The target is a bacterial GCN5 family acetyltransferase.

Target sequence: MEAFSPASADHSVSAVSRYPNAVVPAKVGTYSGPAKSGAGYFYDEVLEYRVWLHPEKGAKPLAGDKDYFAAFAQYESALKFSETTPGAEPPLALVRQIESINEPSPGVYEWTKEERITEWQVEWLLDSHREPDSISKFLSKHGSPGK

Starting minibinder sequence: MSLEEVYREIREAERRIFEEKPEEVRVRVGGKEYVFDKEEQLNIALAQVGGDPDYILLLYEEDGEPRIKPIEISELEYFEATFEDGVERIDIRV

The two are predicted to dock like this:
Amino acid sequence: MEAFSPASADHSVSAVSRYPNAVVPAKVGTYSGPAKSGAGYFYDEVLEYRVWLHPEKGAKPLAGDKDYFAAFAQYESALKFSETTPGAEPPLALVRQIESINEPSPGVYEWTKEERITEWQVEWLLDSHREPDSISKFLSKHGSPGK
Amino acid sequence: MSLEEVYREIREAERRIFEEKPEEVRVRVGGKEYVFDKEEQLNIALAQVGGDPDYILLLYEEDGEPRIKPIEISELEYFEATFEDGVERIDIRV
Repeated sequence: MEAFSPASADHSVSAVSRYPNAVVPAKVGTYSGPAKSGAGYFYDEVLEYRVWLHPEKGAKPLAGDKDYFAAFAQYESALKFSETTPGAEPPLALVRQIESINEPSPGVYEWTKEERITEWQVEWLLDSHREPDSISKFLSKHGSPGK
Repeated sequence: MSLEEVYREIREAERRIFEEKPEEVRVRVGGKEYVFDKEEQLNIALAQVGGDPDYILLLYEEDGEPRIKPIEISELEYFEATFEDGVERIDIRV
């Protein structure tokens, strides 16, 4: 159920404040470029926001037609850039997952304690931050870890 | 200047521009000076093409058009940013 307030419909509050800033601002832009696309459930930290740019879609070429990304500490900065720049995708979040849930096949859930860094759709961050009991609650609700 | 010092200067400049909202940002690159007011607000980002930071991107609007000015990090001699009296000054030598 949606808890949307009708009184603020024509002056919507930006969703930018609901997404965390990069946990270590000084490292933004220095994380390894290759990262697997999003996997599993729950994240621990947002490392940076990435805006991928495509010269074949009008972005300024930096090294021929190769795609590239710009990295940002705040979602608001990434969003503004992506919305004003030709050839830019909507922002992605680079996240650290210290512990998470994988779903290797439909309805089979596995608790993993292997740290990894993945690129997520930003909207996946909503209600997905891992708390101490997040994984146990998930497994109770959806069944036992798969074997 | 070490790459680590360059990254630190870039991140601090980006933080100040975002958080302090300077009245002006003045960027000097190769003897040319660019002046951005609060409404034109310059943004700075590190960009990767080859898996490590390759470029500093100066991100701004000119005559209603978005602009990207790339500066290749391998060609950079130094990057220095200072904030004083509401003005962020960035000096980039290549």

Nothing here was measured in a lab: all structures and mutation effects are computed predictions.

## Design 1

What do V49N and Y55V do to the starting binder?

The calculation strongly disfavors them, so the starting binder remains the current lead. Its Val49, on strand 3, rests against target Leu62, Lys66 and Tyr68. Its Tyr55, on strand 4, also touches Leu62 and hydrogen-bonds to that residue's backbone. The mutant cannot be placed reliably on the target. A polar asparagine and a shorter valine may cover this largely nonpolar patch poorly.

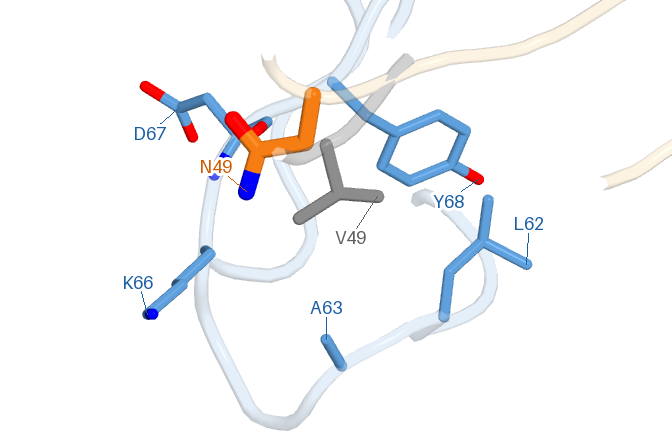
V49N, with the old side chain in gray, the new one in orange, and target residues including Leu62, Lys66 and Tyr68 in blue. Throughout, dashed lines are the polar contacts of just the one model drawn; only those that persist from model to model count as bonds in the text.

## Design 2

How do A47L and V49Y, both on strand 3, fare?

They are computed to be very unfavorable and are dropped. Binder Ala47 only grazes target Leu62, Tyr68, Phe69 and Ala70, beside the patch that binder Val49 covers. Enlarging both side chains may crowd the strand away from the target, though no dependable pose emerges to confirm this.

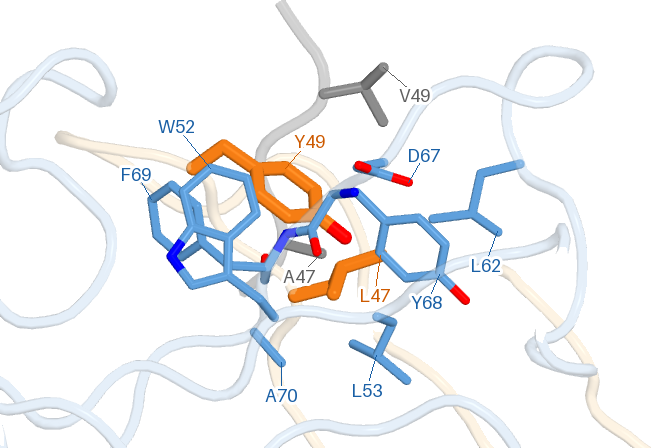
V49Y and A47L, overlaid on the earlier design's pose, near target Leu62, Tyr68 and Ala70.

## Design 3

What follows from Q48L with Y55M?

This pair is heavily disfavored by the calculation, and the current lead stands. Binder Gln48 hydrogen-bonds to the backbone of target Gly29, Tyr31 and Gly33, while its main chain pairs with target Phe69. Leucine's side chain cannot make those loop bonds, and methionine lacks the hydroxyl of binder Tyr55. Either loss could matter, but the mutant's placement is too uncertain to tell.

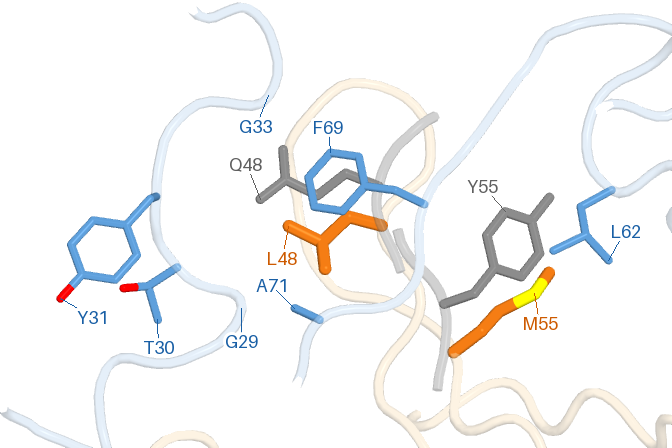
Q48L and Y55M beside target Gly29, Tyr31, Gly33, Leu62 and Phe69.

## Design 4

What about N43F on strand 3 and L57K on strand 4?

The computed effect is very unfavorable, and neither is kept. Binder Asn43 lightly touches target Phe72 and Ser77, and binder Leu57 skims target Leu62, Tyr68 and Ala70. The mutant has no trustworthy pose. Lysine may bring a charge into greasy surroundings, or phenylalanine may be too bulky.

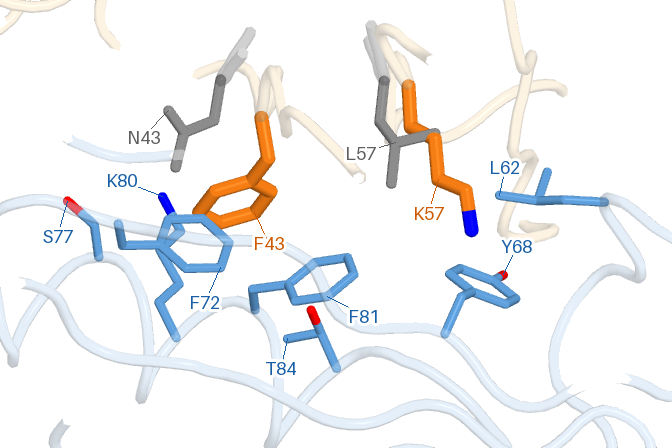
L57K and N43F, overlaid on the earlier design's pose, near target Leu62, Tyr68, Phe72 and Ser77.

## Design 5

How does the binder respond to R11H and V49P?

The calculation disfavors them, leaving the current lead in place. On binder helix 1, His11 keeps arginine's contact with target Ala26, bonds to its backbone and reaches target Thr30. Binder Pro49 still touches target Tyr68 and gains a backbone hydrogen bond to Lys66, but stops packing against Leu62 and Lys66. Binder Gln48 also loses its bond to target Gly33, which suggests that proline distorts the strand.

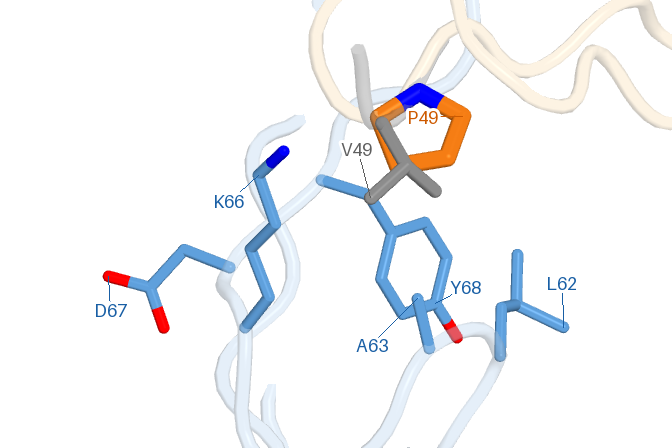
V49P among target Leu62, Lys66 and Tyr68.

## Design 6

What is the effect of F18Y with L46F?

The calculation is essentially indifferent, so the current lead stays. Binder Phe18, on helix 1, lies against target Gln74 and Glu76, whereas tyrosine retains only Gln74. At binder position 46, phenylalanine matches leucine in covering target Gly29 and pairing with the backbone of Ala71, a bond that needs no particular side-chain group.

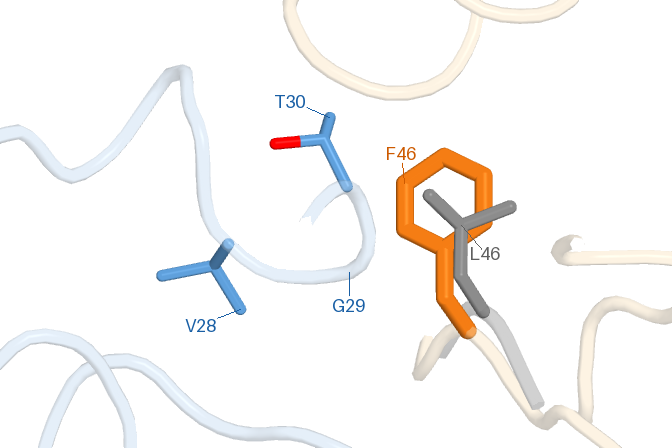
L46F next to target Val28, Gly29 and Thr30.

## Design 7

Where do E9R and R11Q, both on helix 1, take the design?

They are favored by the calculation, and both enter the current lead. Binder Arg11 packed against target Ala26 alone, while Gln11 also meets Pro25 and Val28. The shorter, neutral side chain may settle more closely onto these nonpolar residues. Binder position 9 has no lasting target contact in either form, although an indirect contribution is possible.

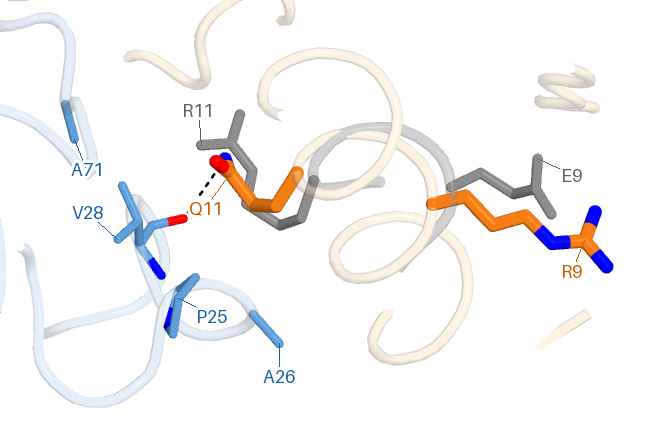
R11Q and E9R with target Pro25, Ala26 and Val28.

## Design 8

What happens when F18W accompanies L46F?

The combination is computed to be unfavorable and is set aside. In the current lead, Phe18 touches target Gln74, Glu76 and Ser77, and tryptophan trades these for Lys80. Binder Phe46 preserves leucine's contacts. Since L46F was tolerated in design 6, the bulky tryptophan is the likelier cause, though the two backgrounds differ.

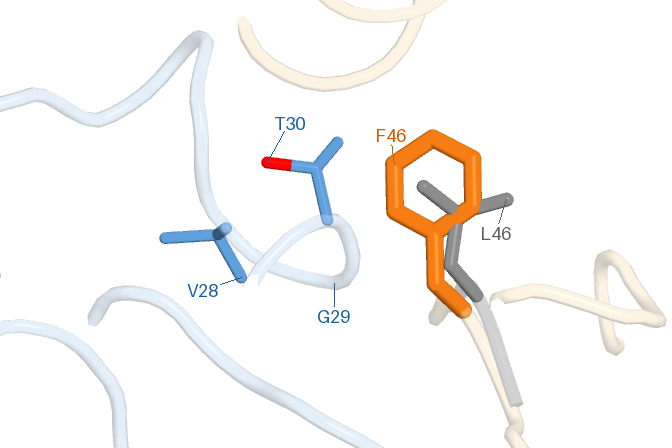
L46F alongside target Val28, Gly29 and Thr30.

## Design 9

How do L59N on strand 4 and I68L on strand 5 compare with the current lead?

The calculation favors them, and both are carried forward. Binder Asn59 gives up leucine's contact with target Phe72, stays against Phe81 and adds a hydrogen bond to Thr84. Binder Leu68 also keeps target Phe81, and makes a backbone hydrogen bond to Lys60 where isoleucine simply packed. Adding polar bonds while keeping Phe81 covered may explain the gain, but neither mutation can be credited alone.

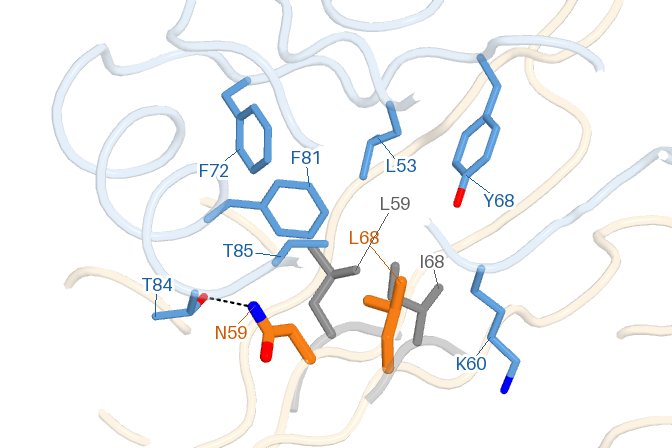
I68L and L59N around target Lys60, Phe72, Phe81 and Thr84.

## Design 10

What comes of Q41V and P53V?

The computed effect is favorable, so both join the current lead. Binder position 41, in a loop, has no stable target contact before or after. On strand 4, binder Pro53 sat against target Gly29 and Thr30, which valine only brushes. These local contacts do not explain the gain. Helix 1 may shift, since binder Gln11 gains a bond to the backbone of target Ala26, and binder Glu14 swaps a bond to target Ser77 for one to the backbone of Ala73.

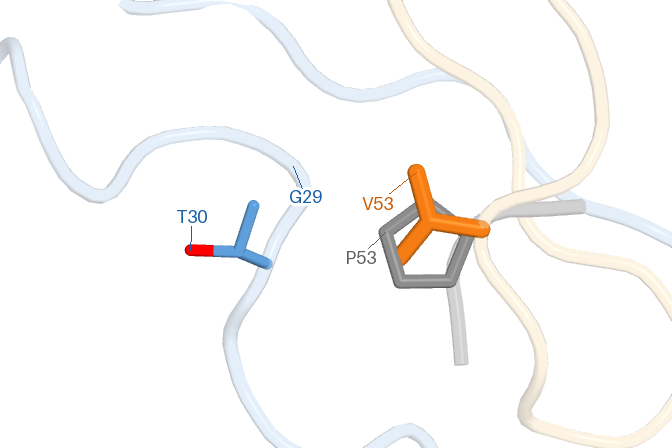
P53V beside target Gly29 and Thr30.

## Design 11

How do L46M and V49I turn out?

They are disfavored by the calculation and not retained. Binder Met46 holds leucine's contacts, and Ile49 adds target Ala63 to valine's. However, binder Glu14, Asn43 and Tyr55 lose their bonds to the backbone of target Ala73, Ser77 and Leu62, respectively. Reshaping strand 3's side chains may nudge other parts of the interface out of position.

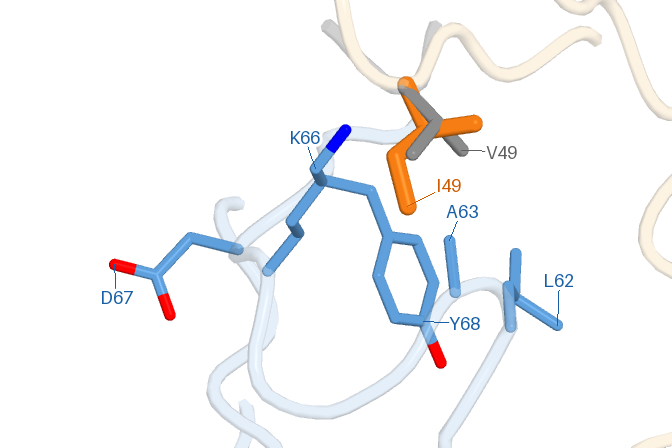
V49I with target Leu62, Ala63, Lys66 and Tyr68.

## Design 12

What do E19D and L68K bring?

The calculation strongly disfavors them, and the current lead is unchanged. Binder Lys68 touches target Thr85, abandoning leucine's packing against Phe81 and its backbone bond to Lys60. Binder position 19, on helix 1, loses only a glancing contact with target Gln74. The charged lysine, a poor substitute for leucine's nonpolar cover, is the likelier cause. Farther away, binder Gln11 loses its bonds to target Ala26 and Val28.

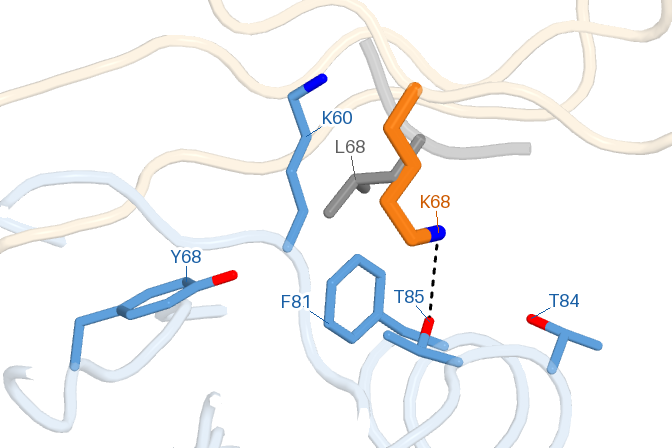
L68K near target Lys60, Phe81 and Thr85.

## Design 13

How does helix 1 take Q11L and R15P?

These mutations are computed to be unfavorable and are left behind. Binder Leu11 still touches target Ala26 and Val28, but lacks glutamine's bonds to their backbone. Binder Arg15 bonded to the backbone of target Pro25 and lay against Pro25 and Ala73, whereas proline merely grazes Gln74. Proline may also bend the helix, which would fit binder Glu14 losing target Phe72 and Ala73.

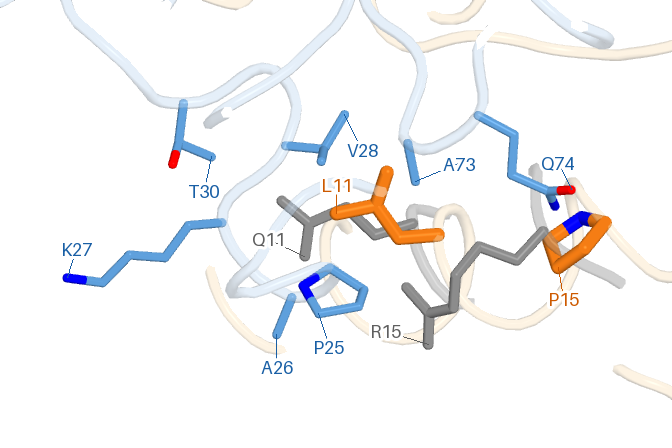
Q11L and R15P facing target Pro25, Ala26, Val28, Ala73 and Gln74.

## Design 14

What results from E19I with V53L?

The computed outcome is about level, and the current lead is kept. Binder Ile19, like glutamate, hardly reaches target Gln74. Binder Leu53 rests more fully on target Thr30 than valine does, but that extra contact brings no evident advantage.

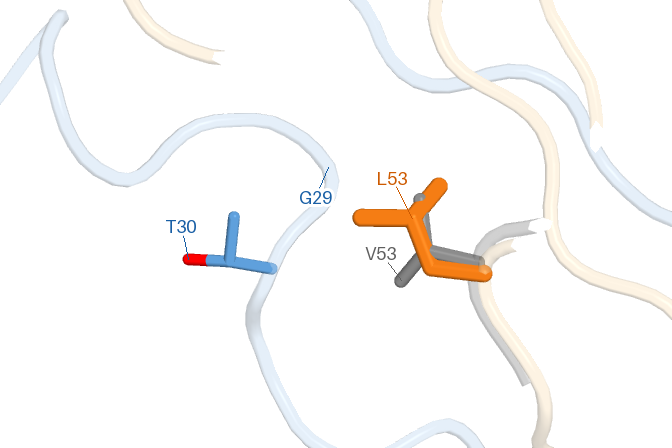
V53L next to target Gly29 and Thr30.

## Design 15

How does L46M fare alongside V49Q?

The calculation disfavors the pair, so neither is adopted. Binder Met46 again reproduces leucine's contacts. Binder Gln49 keeps valine's, reaches target Ala63 and bonds to the backbone of Ala63 and Lys66. Meanwhile, binder Gln11 loses target Ala26, and binder Glu14 exchanges its bond to target Ala73 for one to Ser77. The local gains may come at the expense of helix 1's fit.

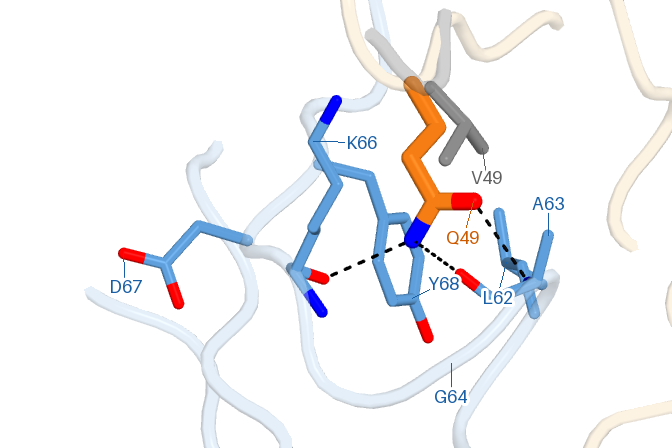
V49Q among target Leu62, Ala63, Lys66 and Tyr68.

## Design 16

What happens with L46I and V49I?

They are computed to be unfavorable, and the current lead holds. Binder Ile46 keeps target Gly29 and Ala71, and binder Ile49 again adds target Ala63. Yet binder Gln11 loses its bonds to target Ala26 and Val28, and binder Glu14 leaves target Phe72. The V49I shared with design 11 is a plausible cause, although position 46 changes both times too.

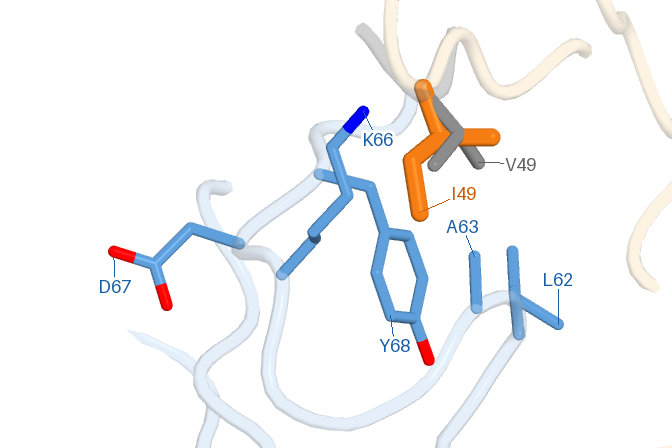
V49I beside target Leu62, Ala63, Lys66 and Tyr68.

## What this target wants from a binder

The best overall is design 10, which the calculation strongly favors over the start. It carries E9R, R11Q, Q41V, P53V, L59N and I68L.

Final sequence: MSLEEVYRRIQEAERRIFEEKPEEVRVRVGGKEYVFDKEEVLNIALAQVGGDVDYILLNYEEDGEPRLKPIEISELEYFEATFEDGVERIDIRV

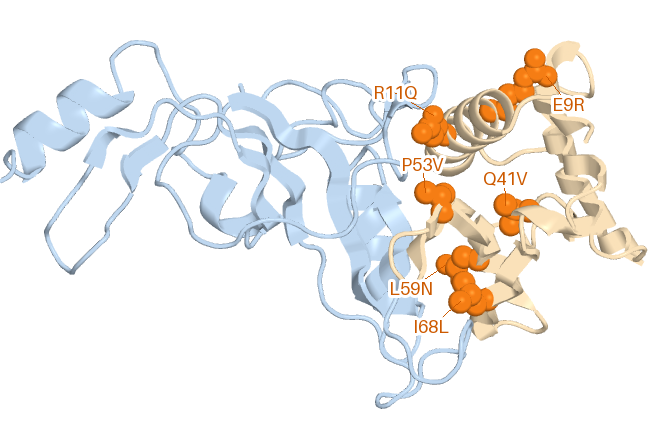
The whole final complex, with the target in pale blue, the binder in pale orange and side chains that differ from the start as orange spheres.

The predictions favor a binder strand whose backbone at positions 46 and 48 pairs with target Ala71 and Phe69. On that strand, they prefer glutamine at 48, bonding to the target's Gly29 to Gly33 loop, and a compact valine at 49. Binder Tyr55 and Leu57 add cover over target Leu62 and Tyr68.

On helix 1, they favor side chains that both pack and hydrogen-bond to the target's backbone, namely Gln11, Glu14 and Arg15, with a moderately sized aromatic ring at 18. Around target Phe81, they favor binder Asn59, which also bonds to target Thr84, together with a nonpolar Leu68.

Because the mutations come in pairs, individual cautions are inferences. The predictions argue against replacing binder Val49, removing the hydrogen-bonding groups at 11, 48 or 55, adding bulk at 43 or 47, and placing lysine at 57 or 68, tryptophan at 18 or proline at 15. Extra contact at one position is not enough: the favored designs keep both the helix and the strands seated on the target.